# Side-chain swaps in a minibinder against an Acinetobacter spore coat protein U domain-containing protein

The target was a spore coat protein U domain-containing protein from Acinetobacter.

Target sequence: MKKLITAMLLSIALTPTTYGAPTPFKINQKTGFITYGSCHMESCSWAKSVSTTIIQNTPNQAILDVKILGGNSPDVSNAAKKISWAKKPHKITLTCSYQHPSISIGGQLDVLPLNSFGVPRVLESSANLYFAYCHSFNGDISDGIKKFGYNVQPE

Starting minibinder: DLSAAERRFVRRAKRRGKHAFFLVKRVEREYGDDAPPEAAELDRILDAMGSIYNIFDISKREVRRLRRLDRAAERVADRLRRKVFQ

All structures and effects on binding described here were computed, and none was measured.

## Step 1: Arg11Gln/Asp57Glu

Arg11, on the binder's first helix, rested against target Gln108, while Asp57, in a binder loop, only grazed target His90. With Arg11Gln/Asp57Glu, predicted binding was improved, and this design became the incumbent, the best so far and the base for further swaps.

Gln11 kept the Gln108 contact and formed a hydrogen bond to target Asp110, which lost its salt bridge to binder Lys18. Glu57, longer by a methylene group, settled against His90. Either new contact could account for the gain.

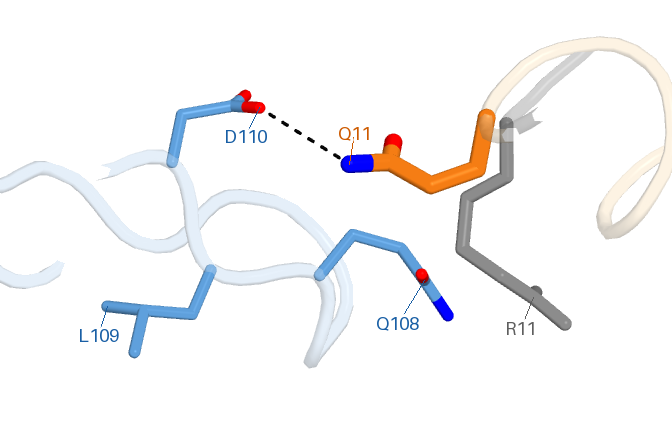
Arg11Gln beside target Gln108, Leu109 and Asp110, with the old side chain in gray, the new one in orange and target residues in blue. Throughout, dashed lines are the polar contacts of just the one model drawn; the text goes by what most predictions agree on, which may be fewer bonds.

## Step 2: Arg29Val/Tyr53Ile

Arg29, on the first helix, touched target Phe117, and Tyr53, on the second, touched target Val122. Swapping them for valine and isoleucine left predicted binding about unchanged, so the incumbent stayed.

Both new side chains kept the same partners. Binder Asn54 exchanged its contacts with target Ser38 and Ser45 for backbone-mediated hydrogen bonds to Ser45, Arg121 and Glu124. Both swaps may have been tolerated, or their effects may have cancelled.

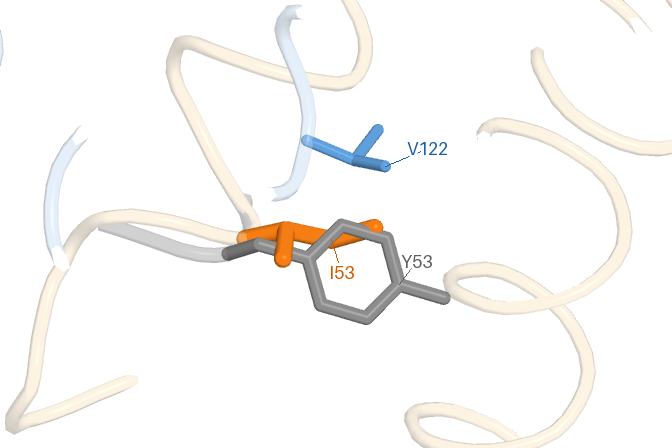
Tyr53Ile beside target Val122.

## Step 3: Phe21Trp

Phe21, on the first helix, lay across the target loop at Gly118, Val119 and Pro120. Enlarging it to tryptophan was predicted to be harmful, and the swap was dropped.

Trp21 additionally reached target Phe117 and Arg121, but hydrogen bonds from binder His19 to target Glu155 and from binder Asp47 to target His40 disappeared. The larger ring may have shifted the binder, gaining local contact at the expense of interactions farther away.

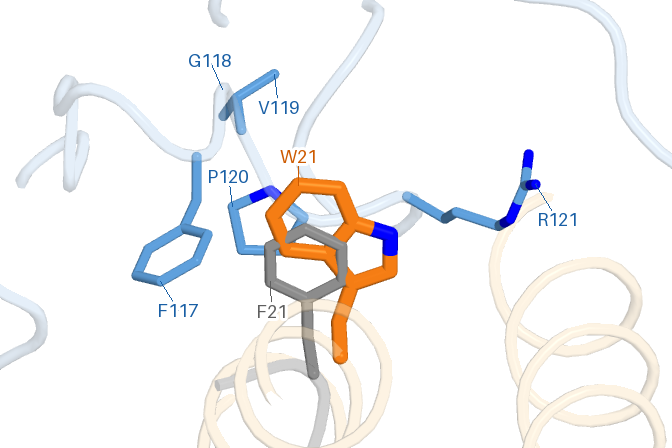
Phe21Trp with the target loop from Phe117 to Arg121.

## Step 4: Arg12Ala

Arg12, on the first helix, had no lasting contact with the target. Trimming it to alanine was predicted to be harmless but brought no advantage, and the incumbent was retained.

Ala12 likewise stayed clear of the target, which probably explains the indifference. The hydrogen bond from binder His19 to the backbone of target Glu155 vanished here too, suggesting that its loss alone did not explain step 3.

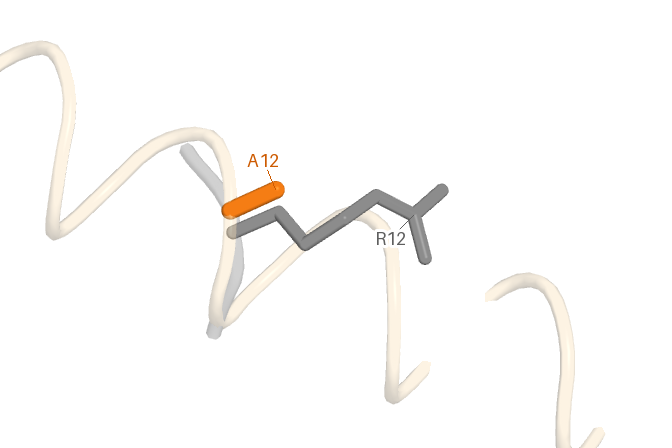
Arg12Ala, with no target residue near enough to be drawn.

## Step 5: Gln11Leu/Lys25Leu

Leucine replaced both Gln11, which touched target Gln108 and hydrogen-bonded to Asp110, and Lys25, which leaned on target Phe117 from farther along the first helix. The variant was predicted to bind far worse and was discarded.

The leucines still met Gln108 and Phe117, but the side chain of Leu11 could not hydrogen-bond to Asp110, which paired with binder Lys18 again. Binder Lys14 also lost touch with target Val122, and binder Phe22 with Phe117. The missing bond and looser packing plausibly both mattered, although the cost could not be divided between the swaps.

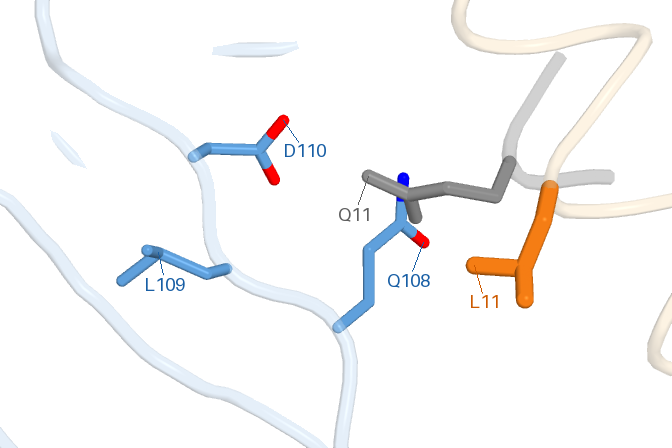
Gln11Leu beside target Gln108, Leu109 and Asp110.

## Step 6: Gln11Arg/His19Lys

Gln11, the partner of target Gln108 and Asp110, reverted to arginine, while His19, which hydrogen-bonded from the first helix to the backbone of target Glu155, became lysine. Predicted binding was reduced, and the incumbent stood.

Arg11 touched Gln108 without bonding to Asp110, Lys19 found no steady partner, and binder Lys25 left target Phe117. The result was consistent with a preference for glutamine at position 11, though that position was never changed alone.

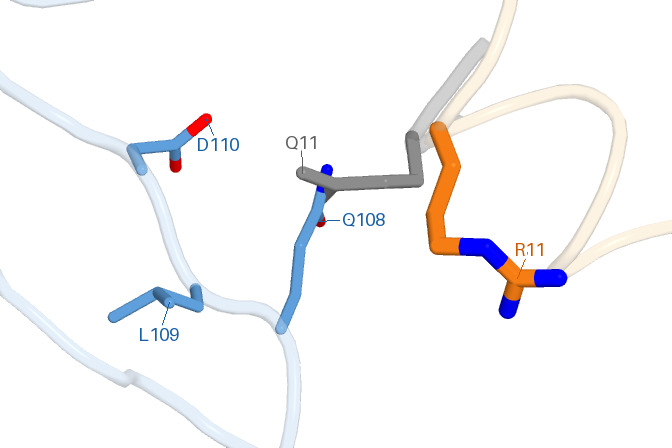
Gln11Arg beside target Gln108, Leu109 and Asp110.

## Step 7: Lys14Arg/Gly50Ile

Lys14, on the first helix, formed a salt bridge with target Asp110 and touched Val122. Gly50, on the second, just brushed target His40, Arg121 and Val122. Lys14Arg/Gly50Ile was expected to hurt severely and was rejected.

The complex could not be modelled with confidence, so there were no reliable contacts to interpret. Isoleucine may have crowded a spot where glycine allowed a close approach, but the bulkier Arg14 could also have been responsible.

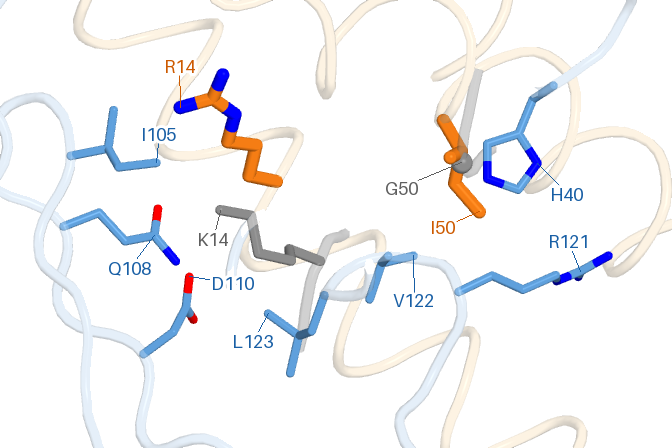
Lys14Arg/Gly50Ile among target residues including His40, Asp110, Arg121 and Val122.

## Step 8: Phe56Trp

The binder's loop residue Phe56 sat among target Ile68, Gly70, His90 and Ile105. With tryptophan there, the design was predicted to bind better and became the new incumbent.

Trp56 contacted target Ala47, Ile68, His90, Ile92, Ile105, Ser125 and Leu129, and it hydrogen-bonded to the backbone of Trp46. This largely hydrophobic pocket apparently had room for a larger ring and offered an acceptor for the indole NH, a donor that phenylalanine lacks. Elsewhere, binder Lys18 regained its salt bridge to target Asp110.

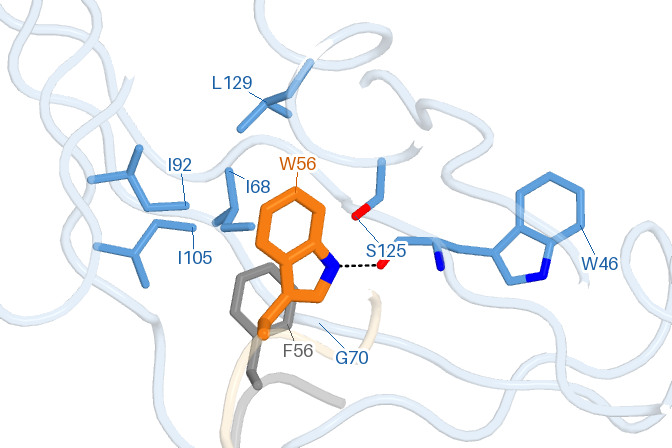
Phe56Trp among target residues including Trp46, Ile68, Ile92, Ile105 and Leu129.

## Step 9: Arg29Leu

Binder Arg29, still against target Phe117, was swapped for leucine. The change was predicted to be harmful and was not kept.

Leu29 maintained the contact, but binder Lys25 came away from Phe117. New salt bridges, from binder Lys18 to target Glu155 and binder Asp47 to target Arg121, did not compensate. Leucine may have disturbed the way neighbouring side chains shared the ring.

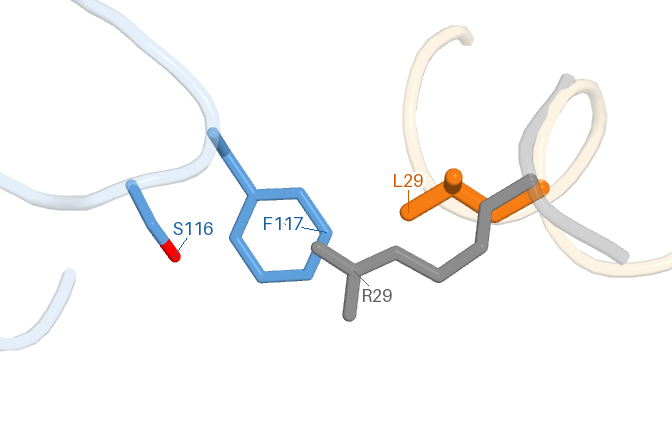
Arg29Leu beside target Ser116 and Phe117.

## Step 10: Arg29Ile

Isoleucine next took the place of Arg29 beside target Phe117. Predicted binding was sharply reduced, and arginine remained.

Again the new residue touched Phe117 while binder Lys25 lost it. That loss had not occurred with the smaller valine in step 2, hinting that fit mattered more than charge, although valine was tried with another swap and on an earlier incumbent. The contacts did not explain why isoleucine cost more than leucine.

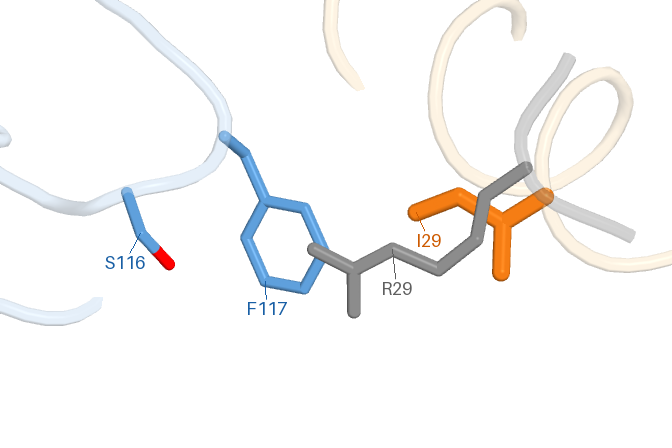
Arg29Ile beside target Ser116 and Phe117.

## Step 11: Phe21Asp

Binder Phe21, now covering the target loop from Gly118 to Arg121, was swapped for aspartate. This was expected to hurt, and the incumbent was kept.

Asp21 formed a salt bridge with target Arg121 and a hydrogen bond to its backbone, but packed only against Pro120. Burying a carboxylate means stripping away water, and the polar gains probably did not repay that cost and the lost ring contacts. Together with step 3, this suggested that phenylalanine suited the loop in both size and character.

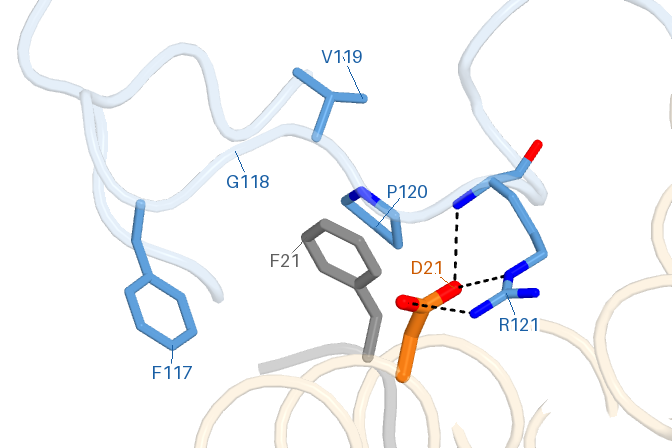
Phe21Asp with the target loop from Phe117 to Arg121.

## Step 12: Phe22Met

Phe22, on the first helix, nestled among target Pro113, Phe117, Pro120 and Pro154. The methionine variant was predicted to bind much worse and was set aside.

Met22 reached only Phe117 and Pro154. Binder Lys25 also parted from Phe117, and binder Trp56 from target His90. Aromatic faces stack well against proline rings, and a slender, flexible chain probably could not span this cluster in the same way.

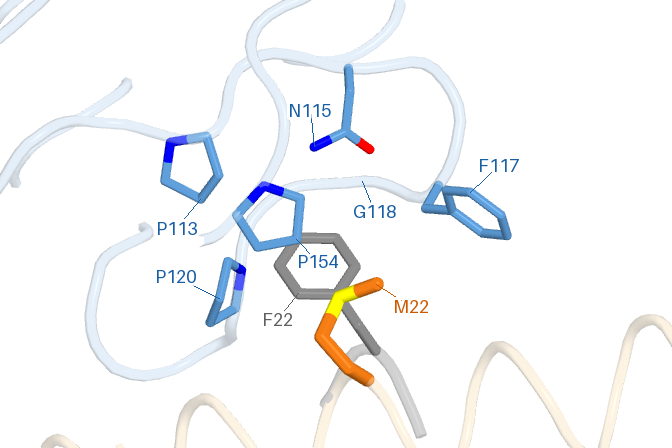
Phe22Met among target residues including Pro113, Phe117, Pro120 and Pro154.

## Step 13: Lys18Ile

Lys18, on the first helix, made a salt bridge with target Asp110 and lay against Pro120 and Leu123. Isoleucine in its place was predicted to be helpful, and the variant became the incumbent.

Ile18 kept both nonpolar contacts. The salt bridge was gone, but binder Gln11 recovered its hydrogen bond to Asp110, binder Phe22 reached target Asn115, and binder Asp47 paired with target Arg121. Position 18 seemed to serve mainly for hydrophobic packing, with Gln11 and Lys14 sufficient to satisfy Asp110.

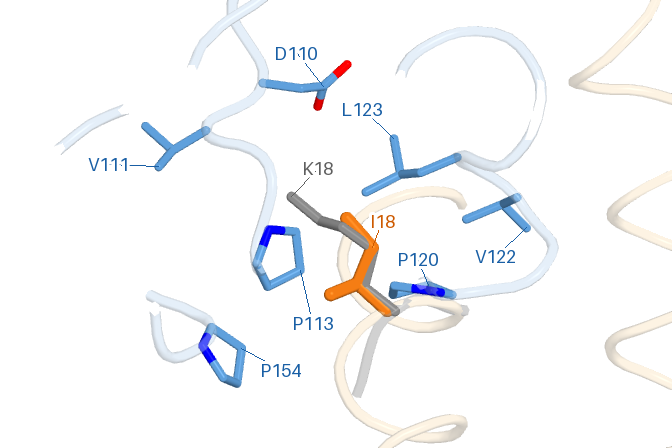
Lys18Ile among target residues including Asp110, Pro120 and Leu123.

## Step 14: Lys25Trp

Binder Lys25, lying against target Phe117, was swapped for tryptophan. Predicted binding was greatly reduced, so lysine stayed.

Trp25 touched Phe117, but binder Arg26 and Arg29 no longer did, and binder Phe21 lost contact with target Arg121. The bulky indole probably displaced its neighbours, outweighing any benefit of pairing aromatic rings.

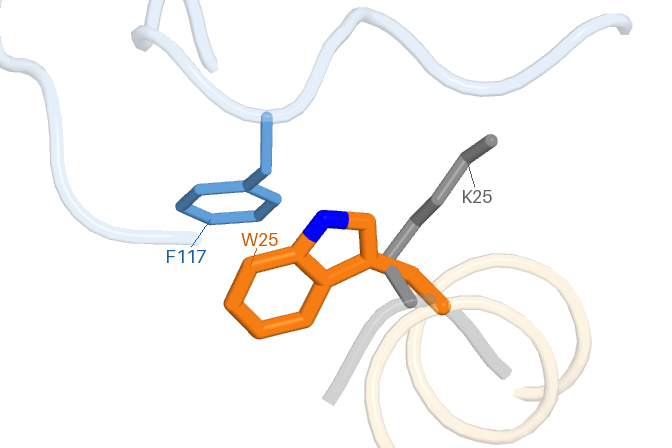
Lys25Trp beside target Phe117.

## Step 15: Glu28Arg

Glu28, on the first helix, had no stable partner on the target. Reversing its charge with arginine left predicted binding essentially unchanged, and the swap was not adopted.

Arg28 made no steady contact either, and only small adjustments appeared elsewhere. Like position 12, this site apparently lay outside the working interface.

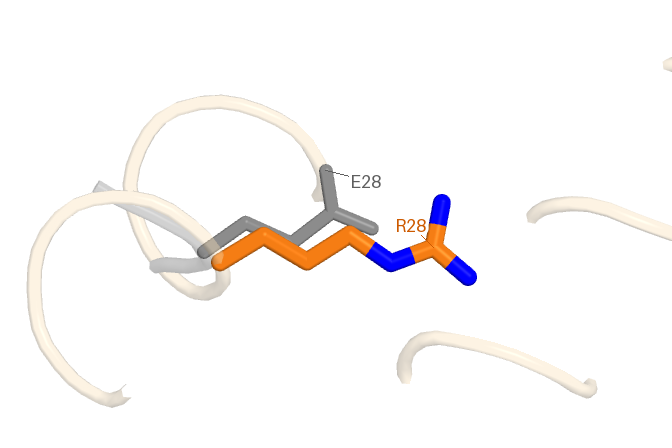
Glu28Arg, with no target residue near enough to be drawn.

## The resulting design and the target's preferences

The best design was the incumbent from step 13. It carried Arg11Gln/Lys18Ile/Phe56Trp/Asp57Glu and was predicted to bind far better than the start, with a confidently modelled interface.

Final sequence: DLSAAERRFVQRAKRRGIHAFFLVKRVEREYGDDAPPEAAELDRILDAMGSIYNIWEISKREVRRLRRLDRAAERVADRLRRKVFQ

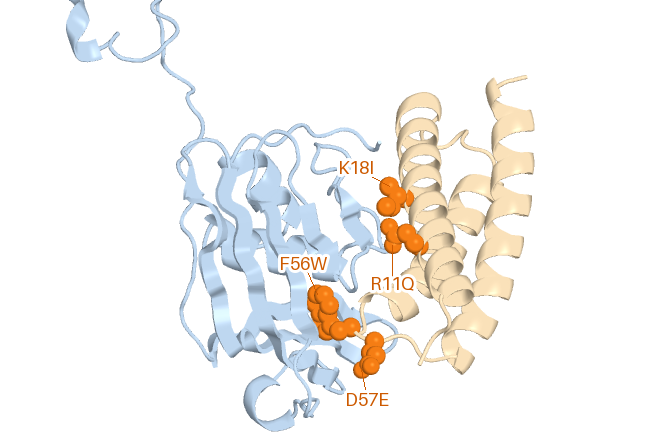
The final complex, with the target in pale blue, the binder in pale orange and side chains that differ from the start as orange spheres.

The predictions favored a binder anchored on two largely nonpolar patches. At the target loop around Pro120, they preferred phenylalanine at binder positions 21 and 22 and isoleucine at 18. In the pocket lined by target Ile68, Ile92 and Leu129, they preferred tryptophan at 56, which combined bulk with a hydrogen bond to the target backbone.

Polar binder residues surrounded these anchors in the favored model, although their individual contributions were mostly not isolated. Gln11 and Lys14 engaged target Asp110, Asp43 and Asp47 paired with target Arg121, and Glu57 met target His90. The long, flexible Lys25, Arg26 and Arg29 shared target Phe117.

The predictions argued against tryptophan or aspartate at 21, methionine at 22, tryptophan at 25, and leucine or isoleucine at 29, as well as the pairs Gln11Leu/Lys25Leu, Gln11Arg/His19Lys and Lys14Arg/Gly50Ile. Added hydrophobic bulk was favored where it fitted the target and left the neighbouring packing largely intact.